Student: The GIY-YIG nuclease family protein, from bacteria, sets a binder a mixed chemical problem. Greasy patches sit among positively charged lysines and arginines, beside a helix edge that offers polar and acidic groups. One surface has to suit all of that. The starting pair is:
Target: MYYLYVLKSLKDGKLYIGSTSDLRRRLSGHNEGKVQSTKTRTPFKLKYYEAYSAEKDTRRREAALKKDGRVPAQLKKRLSESLQ
Starting nanobody: QVKLEESGGGLVQAGRSLRLSCAASEHFSRSTAVGWFRQAPGKERESVAVIFTSSGYISYADSVKGRFTISRDNAKKTLYLQMNSLKPEDTAVYYCAAYDQFIPDDESWGQGTQVTVSS

Backbone model:
Amino acid sequence: MYYLYVLKSLKDGKLYIGSTSDLRRRLSGHNEGKVQSTKTRTPFKLKYYEAYSAEKDTRRREAALKKDGRVPAQLKKRLSESLQ
Amino acid sequence: QVKLEESGGGLVQAGRSLRLSCAASEHFSRSTAVGWFRQAPGKERESVAVIFTSSGYISYADSVKGRFTISRDNAKKTLYLQMNSLKPEDTAVYYCAAYDQFIPDDESWGQGTQVTVSS
Repeated sequence: MYYLYVLKSLKDGKLYIGSTSDLRRRLSGHNEGKVQSTKTRTPFKLKYYEAYSAEKDTRRREAALKKDGRVPAQLKKRLSESLQ
Repeated sequence: QVKLEESGGGLVQAGRSLRLSCAASEHFSRSTAVGWFRQAPGKERESVAVIFTSSGYISYADSVKGRFTISRDNAKKTLYLQMNSLKPEDTAVYYCAAYDQFIPDDESWGQGTQVTVSS
């Protein structure tokens, strides 16, 4: 299984979107300051994830969410309670 | 479900110190994160200090680093926040929280304790 995940930084209130085959290990890496791109934004909370059997589907989903500024807004509308 | 109760808040002059305590009704055994959060009027709740219990890693907000120290006493089921060199911008309601970092929407919160720092 491959996961698309959404974190909320409890430091800046902004979202982070990523993908992984091991969600627990990856989230621990973020919160332990081991991920270069997020080490200054700890701590994080897991807010949402999607699971795919194919890695390519997960990577396509991640790319779509990162490249389209309107897709993050649409995701926020869909997840209005979850992202609180 | 753990119940959390904060204490130690109050009105204090800038430059002085306060120590907040958070008493838990049960062990934090299912929680992978425990910490202090605060909310000033008109602002969103923000992280102040969090302990990730498995690794022992501690995250502090930049605005409190060097001034605040989080600690815990597992035998007493108590979490502490030592707040030194207090500033008016530290004025907020302070909340204790316990949660599992791997489960969305799994937080236990205290009722909050008011800290007011006057100049």

Tutor: Both the shapes and the binding verdicts here are computed predictions, not laboratory measurements. Binder numbers simply count along the chain shown, not an antibody scheme. In the starting model, the binder's Phe37 and Ser47, both framework, meet target Leu10. Its second loop (CDR2) covers target Asn31, Glu32, Thr42 and Pro43, and its third loop (CDR3) runs along target Arg24, Leu27 and the strand from Lys45 to Lys47.

Student: Start in CDR2. Does the Phe52Asp/Ser55Gly variant still hold onto the target as well as before?

Tutor: No, it is predicted to hold on much less well. In the parent sequence Phe52 packs against target Asn31 and Pro43, and Ser55 against Glu32. The variant can't be placed reliably, so its new contacts are unknown. Asp52 probably suffers from swapping a greasy ring for a negative charge near Glu32, but the two replacements aren't separated. The parent stays.

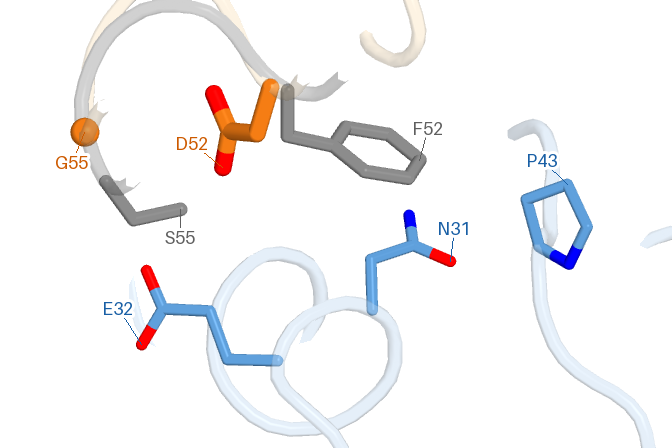
Phe52Asp and Ser55Gly beside target Asn31, Glu32 and Pro43, with old side chains gray, new ones orange and target residues blue. Throughout, dashed lines are the polar contacts of just the one model drawn; the description keeps to bonds found in a majority of the models.

Student: Does Phe52Ile, alone, weaken the interaction between the binder and the target?

Tutor: No, the predicted interaction is essentially unaffected. Ile52 still packs on target Asn31 but gives up Pro43. It is smaller than phenylalanine yet still greasy, which may be why so little changes. The parent sequence keeps Phe52.

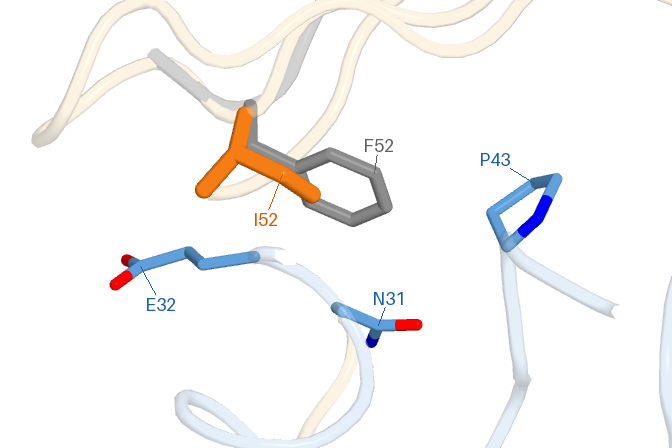
Phe52Ile beside target Asn31, Glu32 and Pro43.

Student: Now Phe52Pro/Glu107Arg, the second replacement being in CDR3. Does the binder attach better than before?

Tutor: No, the prediction is that it attaches far less well. Glu107 had packed against target Lys45 and formed a salt bridge with it. Arg107 brings positive charge towards a positive lysine, a likely source of repulsion. The model gives no trustworthy placement, though, and Pro52 may share the blame. The parent is unchanged.

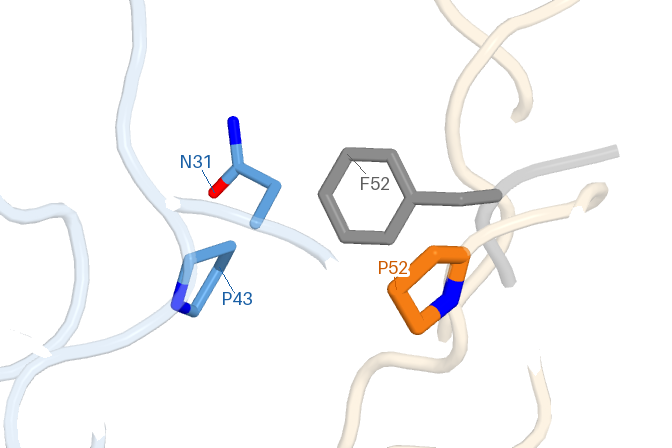
Phe52Pro beside target Asn31 and Pro43.

Student: True or false: with Ser31Phe/Gln101Glu, in CDR1 and CDR3, the binder no longer binds the target as well as the parent sequence.

Tutor: False; it is predicted to bind about as well. Residue 31 has no steady target contact before or after. Gln101 hydrogen-bonds to target Asn31; Glu101 keeps that bond, packs on Leu27 and gains a backbone-to-backbone hydrogen bond with Leu46. The contacts don't explain why these additions bring no benefit. Neither replacement is carried forward.

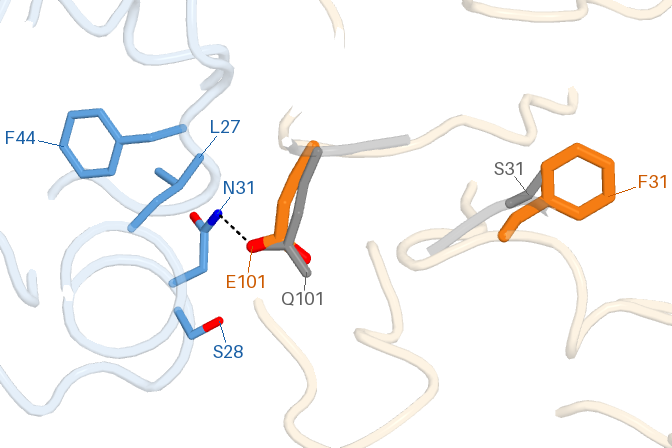
Gln101Glu and Ser31Phe, with target Leu27, Ser28, Asn31 and Phe44.

Student: Could Ser59Lys/Gln101Asn/Phe102Ile/Pro104Ile cost the binder some of its grip on the target?

Tutor: Yes, the predicted grip loosens badly. In the parent, CDR2's Ser59 hydrogen-bonds to target Thr42, including its backbone. In CDR3, Gln101 bonds to Asn31, Phe102 packs on Arg24 and Leu27, and Pro104 packs on Leu46 and Lys47. None of the replacements can be located confidently. Lysine's bulk at 59 may be one problem, but four changes at once leave the cause open. The parent stays.

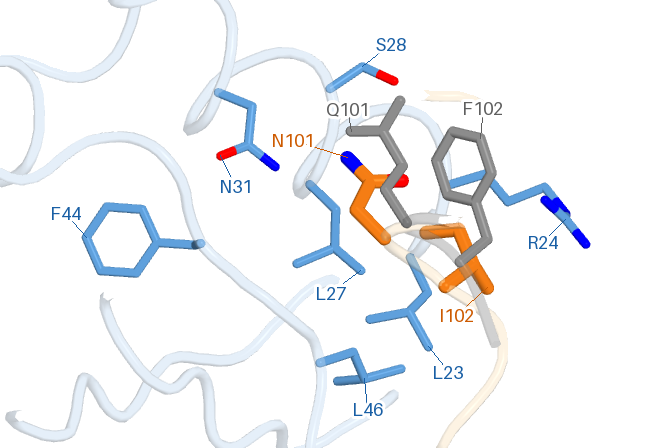
Gln101Asn and Phe102Ile near target residues including Arg24, Leu27, Asn31 and Leu46.

Student: Summarise the binding consequence of the Tyr57Phe/Tyr99Glu/Phe102Leu/Pro104Gly variant for the target.

Tutor: Greatly reduced binding, by prediction. The parent's Tyr57, in CDR2, packs on target Asn31 and Glu32. In CDR3, Tyr99 packs on Lys45, while Phe102 and Pro104 make the contacts already described. The variant's own pose is too uncertain to read. Losing aromatic rings at 99 and 102 probably strips away packing surface, though no single change can be blamed. The parent is kept.

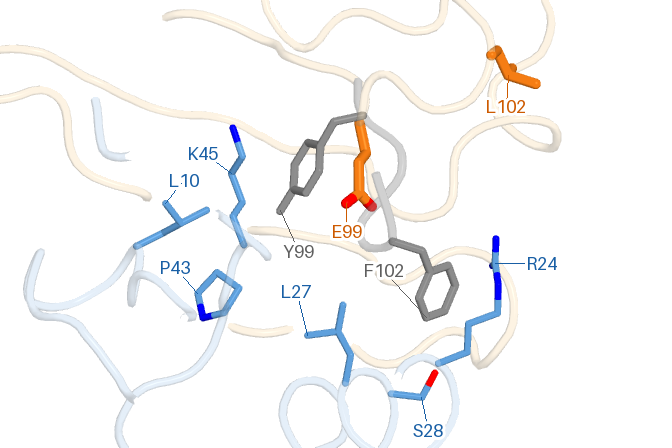
Tyr99Glu and Phe102Leu, the variant laid onto the earlier design's pose, near target Leu10, Arg24, Leu27 and Lys45.

Student: Back to one position: does the Phe52Tyr variant still hold onto the target as well as before?

Tutor: Yes, just as well, according to the prediction. Tyr52 keeps target Asn31 and loses Pro43. Around it, contacts are traded: Asp62 drops its salt bridge with Lys11, while Tyr57 gains a hydrogen bond to the backbone of Glu32. Tyrosine keeps the aromatic ring, which plausibly limits the disturbance. Phe52 remains in the parent.

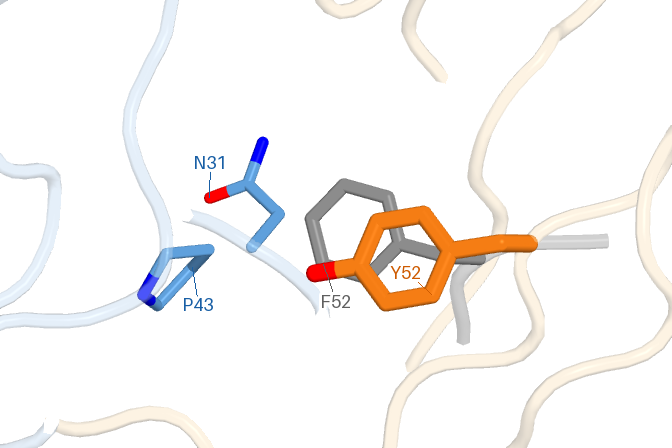
Phe52Tyr beside target Asn31 and Pro43.

Student: Does Phe52His/Gln101Leu/Pro104Thr/Glu107Lys weaken the interaction between the binder and the target?

Tutor: Yes, the model predicts a much weaker interaction, again without a dependable pose. Leu101 can't supply the side-chain hydrogen bond that Gln101 makes to target Asn31, and Lys107 sets like charge against Lys45. Either could plausibly hurt, but the changes arrive together. The parent sequence stands.

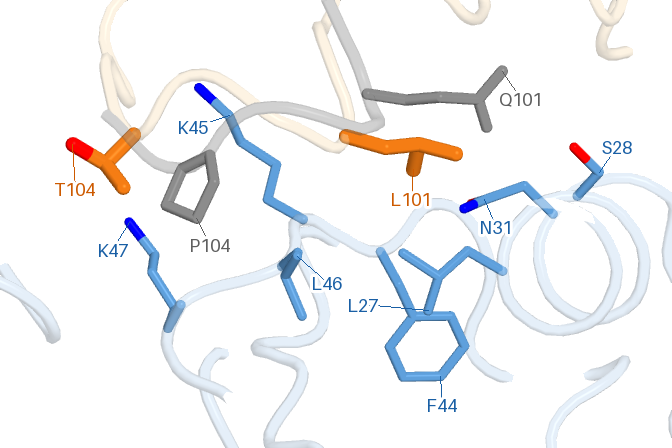
Gln101Leu and Pro104Thr near target residues including Leu27, Asn31, Lys45 and Leu46.

Student: After Ser59Asp/Phe102Leu, does the binder attach to the target better than before?

Tutor: No, it is predicted to attach far less well. Ser59's bonds to target Thr42 and Phe102's packing on Arg24 and Leu27 are both put at risk, and what replaces them can't be read reliably. Leucine lacks the aromatic ring, a possible handicap, but Asp59 may be responsible instead. The parent is retained.

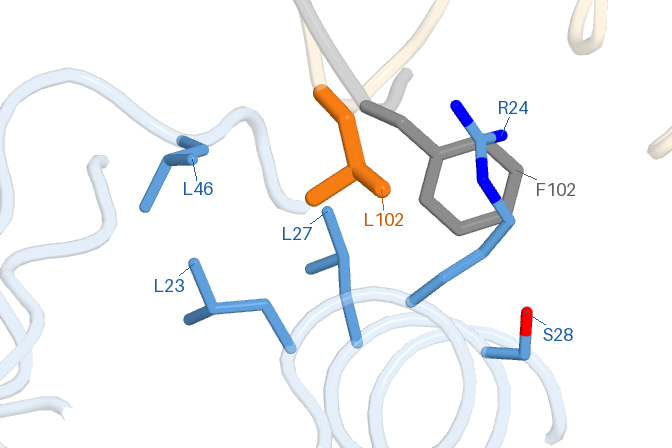
Phe102Leu near target Arg24, Leu27, Ser28 and Leu46.

Student: True or false: with Ile103Arg/Pro104Leu, neighbours in CDR3, the binder no longer binds the target as well as the parent sequence.

Tutor: False; it is predicted to bind better now. Ile103 had no steady contact, and Arg103 only grazes target Lys45 and Leu46. Leu104 keeps Pro104's packing on Leu46 and Lys47 and adds Tyr49. Nearby, Tyr99 now packs on Leu10 and hydrogen-bonds to the backbone of Phe44. Leucine's larger greasy side chain probably helps, though the pair isn't separated. Both replacements join the parent sequence.

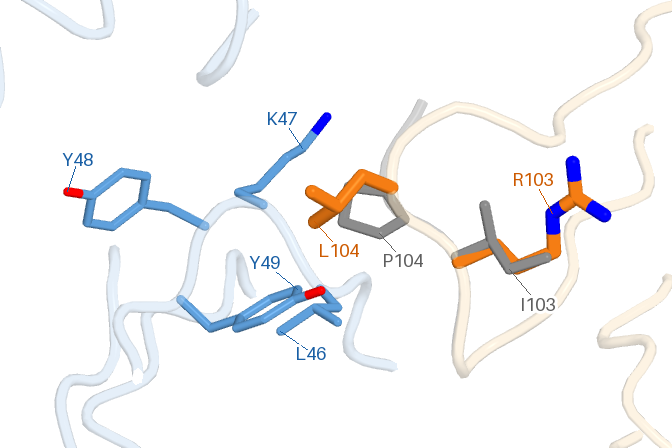
Pro104Leu and Ile103Arg near target Leu46, Lys47, Tyr48 and Tyr49.

Student: Could Ser29Phe/Ser54Arg/Asp105Gly/Glu107Ser cost the binder some of its grip on the target?

Tutor: No, the predicted grip tightens. Phe29, in CDR1, touches nothing steadily, like Ser29. In CDR2, Arg54 comes close to target Arg24, an unfavorable pairing of like charges. In CDR3, Gly105 gains a hydrogen bond from its backbone to Lys45, while Ser107 merely brushes the Lys45 that Glu107 packed against. The new bond may contribute, but the gain belongs to the set. All four are carried forward.

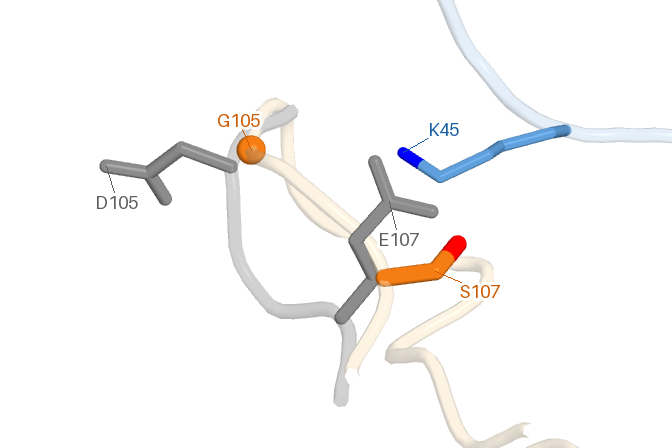
Glu107Ser and Asp105Gly beside target Lys45.

Student: Summarise the binding consequence of the Phe52Leu variant for the target.

Tutor: Greatly reduced binding is predicted. The whole pose shifts: Leu52 packs on target Glu32 and Thr42 instead of Asn31 and Pro43, and Phe37 and Ser47 lose their contacts with Leu10. Lost greasiness can't be the reason, since Ile52 was tolerated in the earlier parent. The contacts don't say why leucine differs. Phe52 stays.

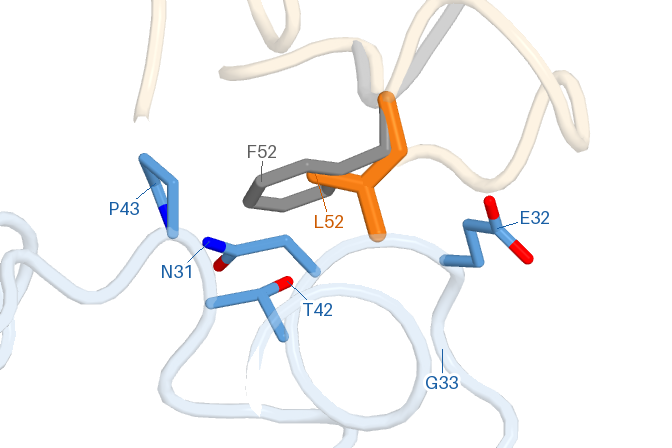
Phe52Leu, with the old binder laid onto the new pose, near target Asn31, Glu32, Thr42 and Pro43.

Student: Does the Ser59Gly variant still hold onto the target as well as before?

Tutor: No, the prediction is that it holds on far less well. Ser59 hydrogen-bonds to target Thr42 and its backbone, and packs on Thr42 too; Gly59 has no steady contact. Ser47 also loses Leu10. Glycine has no side chain to make those bonds, which is the likeliest reason, and here the replacement stands alone. Ser59 remains.

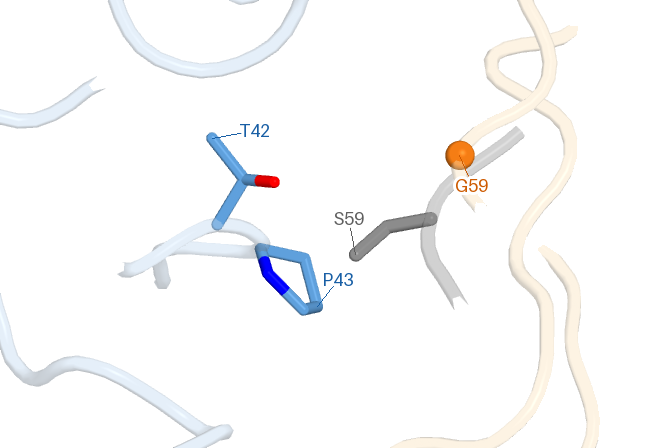
Ser59Gly beside target Thr42 and Pro43.

Student: Does Phe52Leu/Phe102Tyr weaken the interaction between the binder and the target?

Tutor: Yes, it is predicted to weaken it greatly. The pose shifts as it does with Leu52 alone, and Leu10 again loses Phe37 and Ser47. Tyr102 hydrogen-bonds to target Ser28 but no longer packs on Arg24 and Leu27. Leu52 is the likelier culprit, having failed alone, so this says little about Tyr102. The parent keeps both phenylalanines.

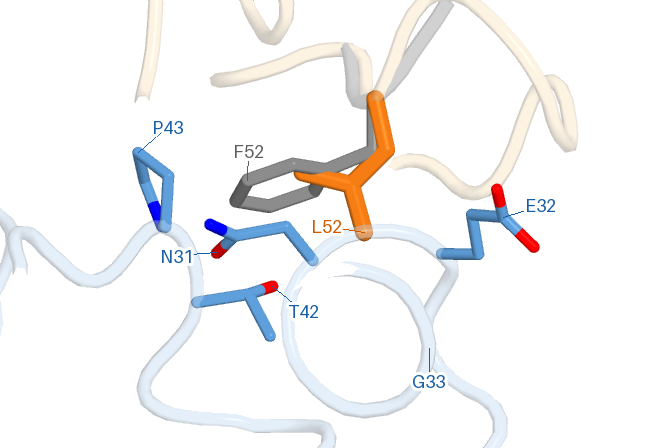
Phe52Leu, with the old binder laid onto the new pose, near target Asn31, Glu32, Thr42 and Pro43.

Student: After Gly105Arg, does the binder attach to the target better than before?

Tutor: No, much less well, by prediction. The backbone hydrogen bond from residue 105 to target Lys45 survives, but Tyr99 loses both its packing on Phe44 and its bond to that residue's backbone. A bulky, positive arginine beside Lys45 probably disturbs the loop. Gly105 stays.

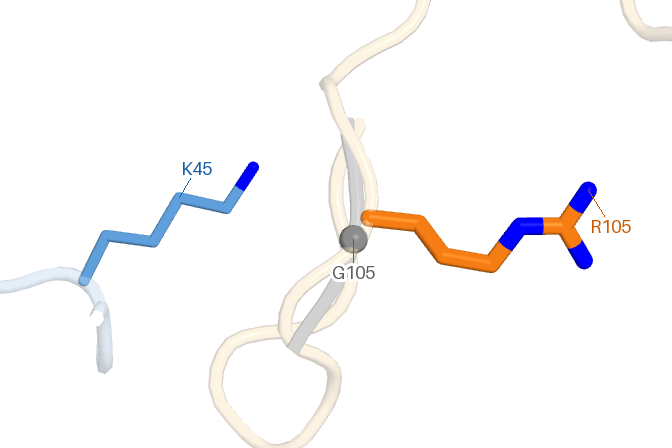
Gly105Arg beside target Lys45.

Student: True or false: with Phe102Tyr by itself, the binder no longer binds the target as well as the parent sequence.

Tutor: False; the prediction is that it binds better. Tyr102 keeps the packing on target Arg24 and Leu27 and adds a hydrogen bond to Ser28. Tyrosine retains the ring and brings a hydroxyl, which likely accounts for the gain. Tyr102 enters the parent sequence.

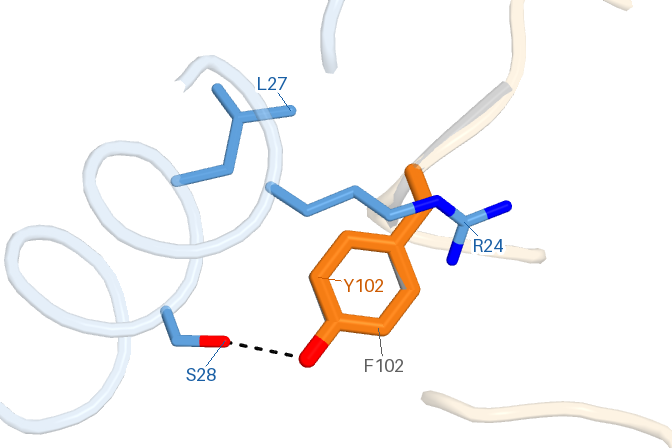
Phe102Tyr beside target Arg24, Leu27 and Ser28.

Student: Could Phe52Ile/Ser55Lys/Tyr99Ser/Tyr102Gly cost the binder some of its grip on the target?

Tutor: Yes, the predicted grip loosens severely, and no pose can be trusted. Tyr99 and Tyr102 supply packing and hydrogen bonds that serine and glycine are too small to match, a plausible cause. Ile52 was harmless alone in the earlier parent, but the four changes aren't separated here. The parent is unchanged.

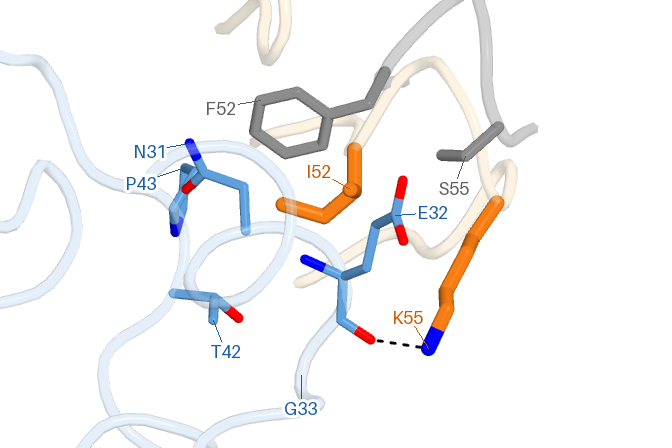
Phe52Ile and Ser55Lys near target Asn31, Glu32, Thr42 and Pro43.

Student: Which sequence stands as the best, then?

Tutor: The parent carrying Ser29Phe, Ser54Arg, Phe102Tyr, Ile103Arg, Pro104Leu, Asp105Gly and Glu107Ser. It is predicted to bind far better than the starting nanobody, with a confidently modelled interface.
Final nanobody: QVKLEESGGGLVQAGRSLRLSCAASEHFFRSTAVGWFRQAPGKERESVAVIFTRSGYISYADSVKGRFTISRDNAKKTLYLQMNSLKPEDTAVYYCAAYDQYRLGDSSWGQGTQVTVSS

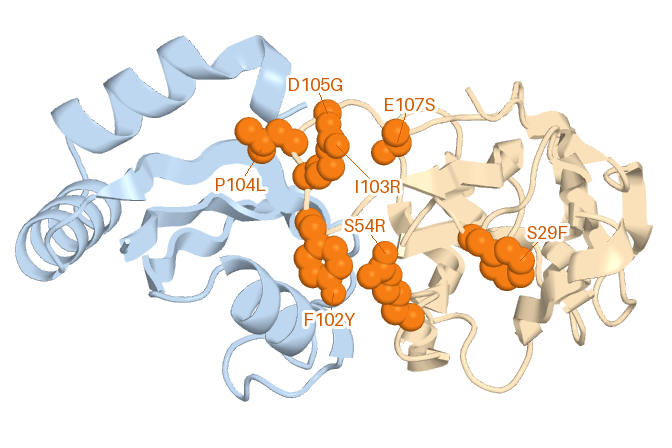
The whole final complex, target pale blue and binder pale orange, with side chains that differ from the start as orange spheres.

Student: What does this target want from a binder?

Tutor: The predictions favor phenylalanine at 52, against target Asn31 and Pro43; isoleucine and tyrosine pass in the starting background, while leucine shifts the pose later on. Position 59 needs serine's small, polar side chain for Thr42. Position 102 wants an aromatic ring over Arg24 and Leu27, ideally with tyrosine's hydroxyl near Ser28. Leucine at 104 suits the greasy strand around Leu46 and Tyr49, though it was tested only alongside Arg103. Tyr99 looks valuable beside Leu10 and Phe44, but its replacements always came in company. At 101, glutamine or glutamate can reach Asn31. Phe37 and Ser47 hold Leu10, and Asp62 pairs with Lys11; none of these three was varied.

As for what to avoid, arginine at 105 is costly beside Lys45, where glycine is favored. Lysine or arginine at 107 is suspect for the same charge reason, though neither was tested alone. Positive charge isn't barred everywhere, since Arg54 and Arg103 sit in the best design, but their own contributions remain unknown.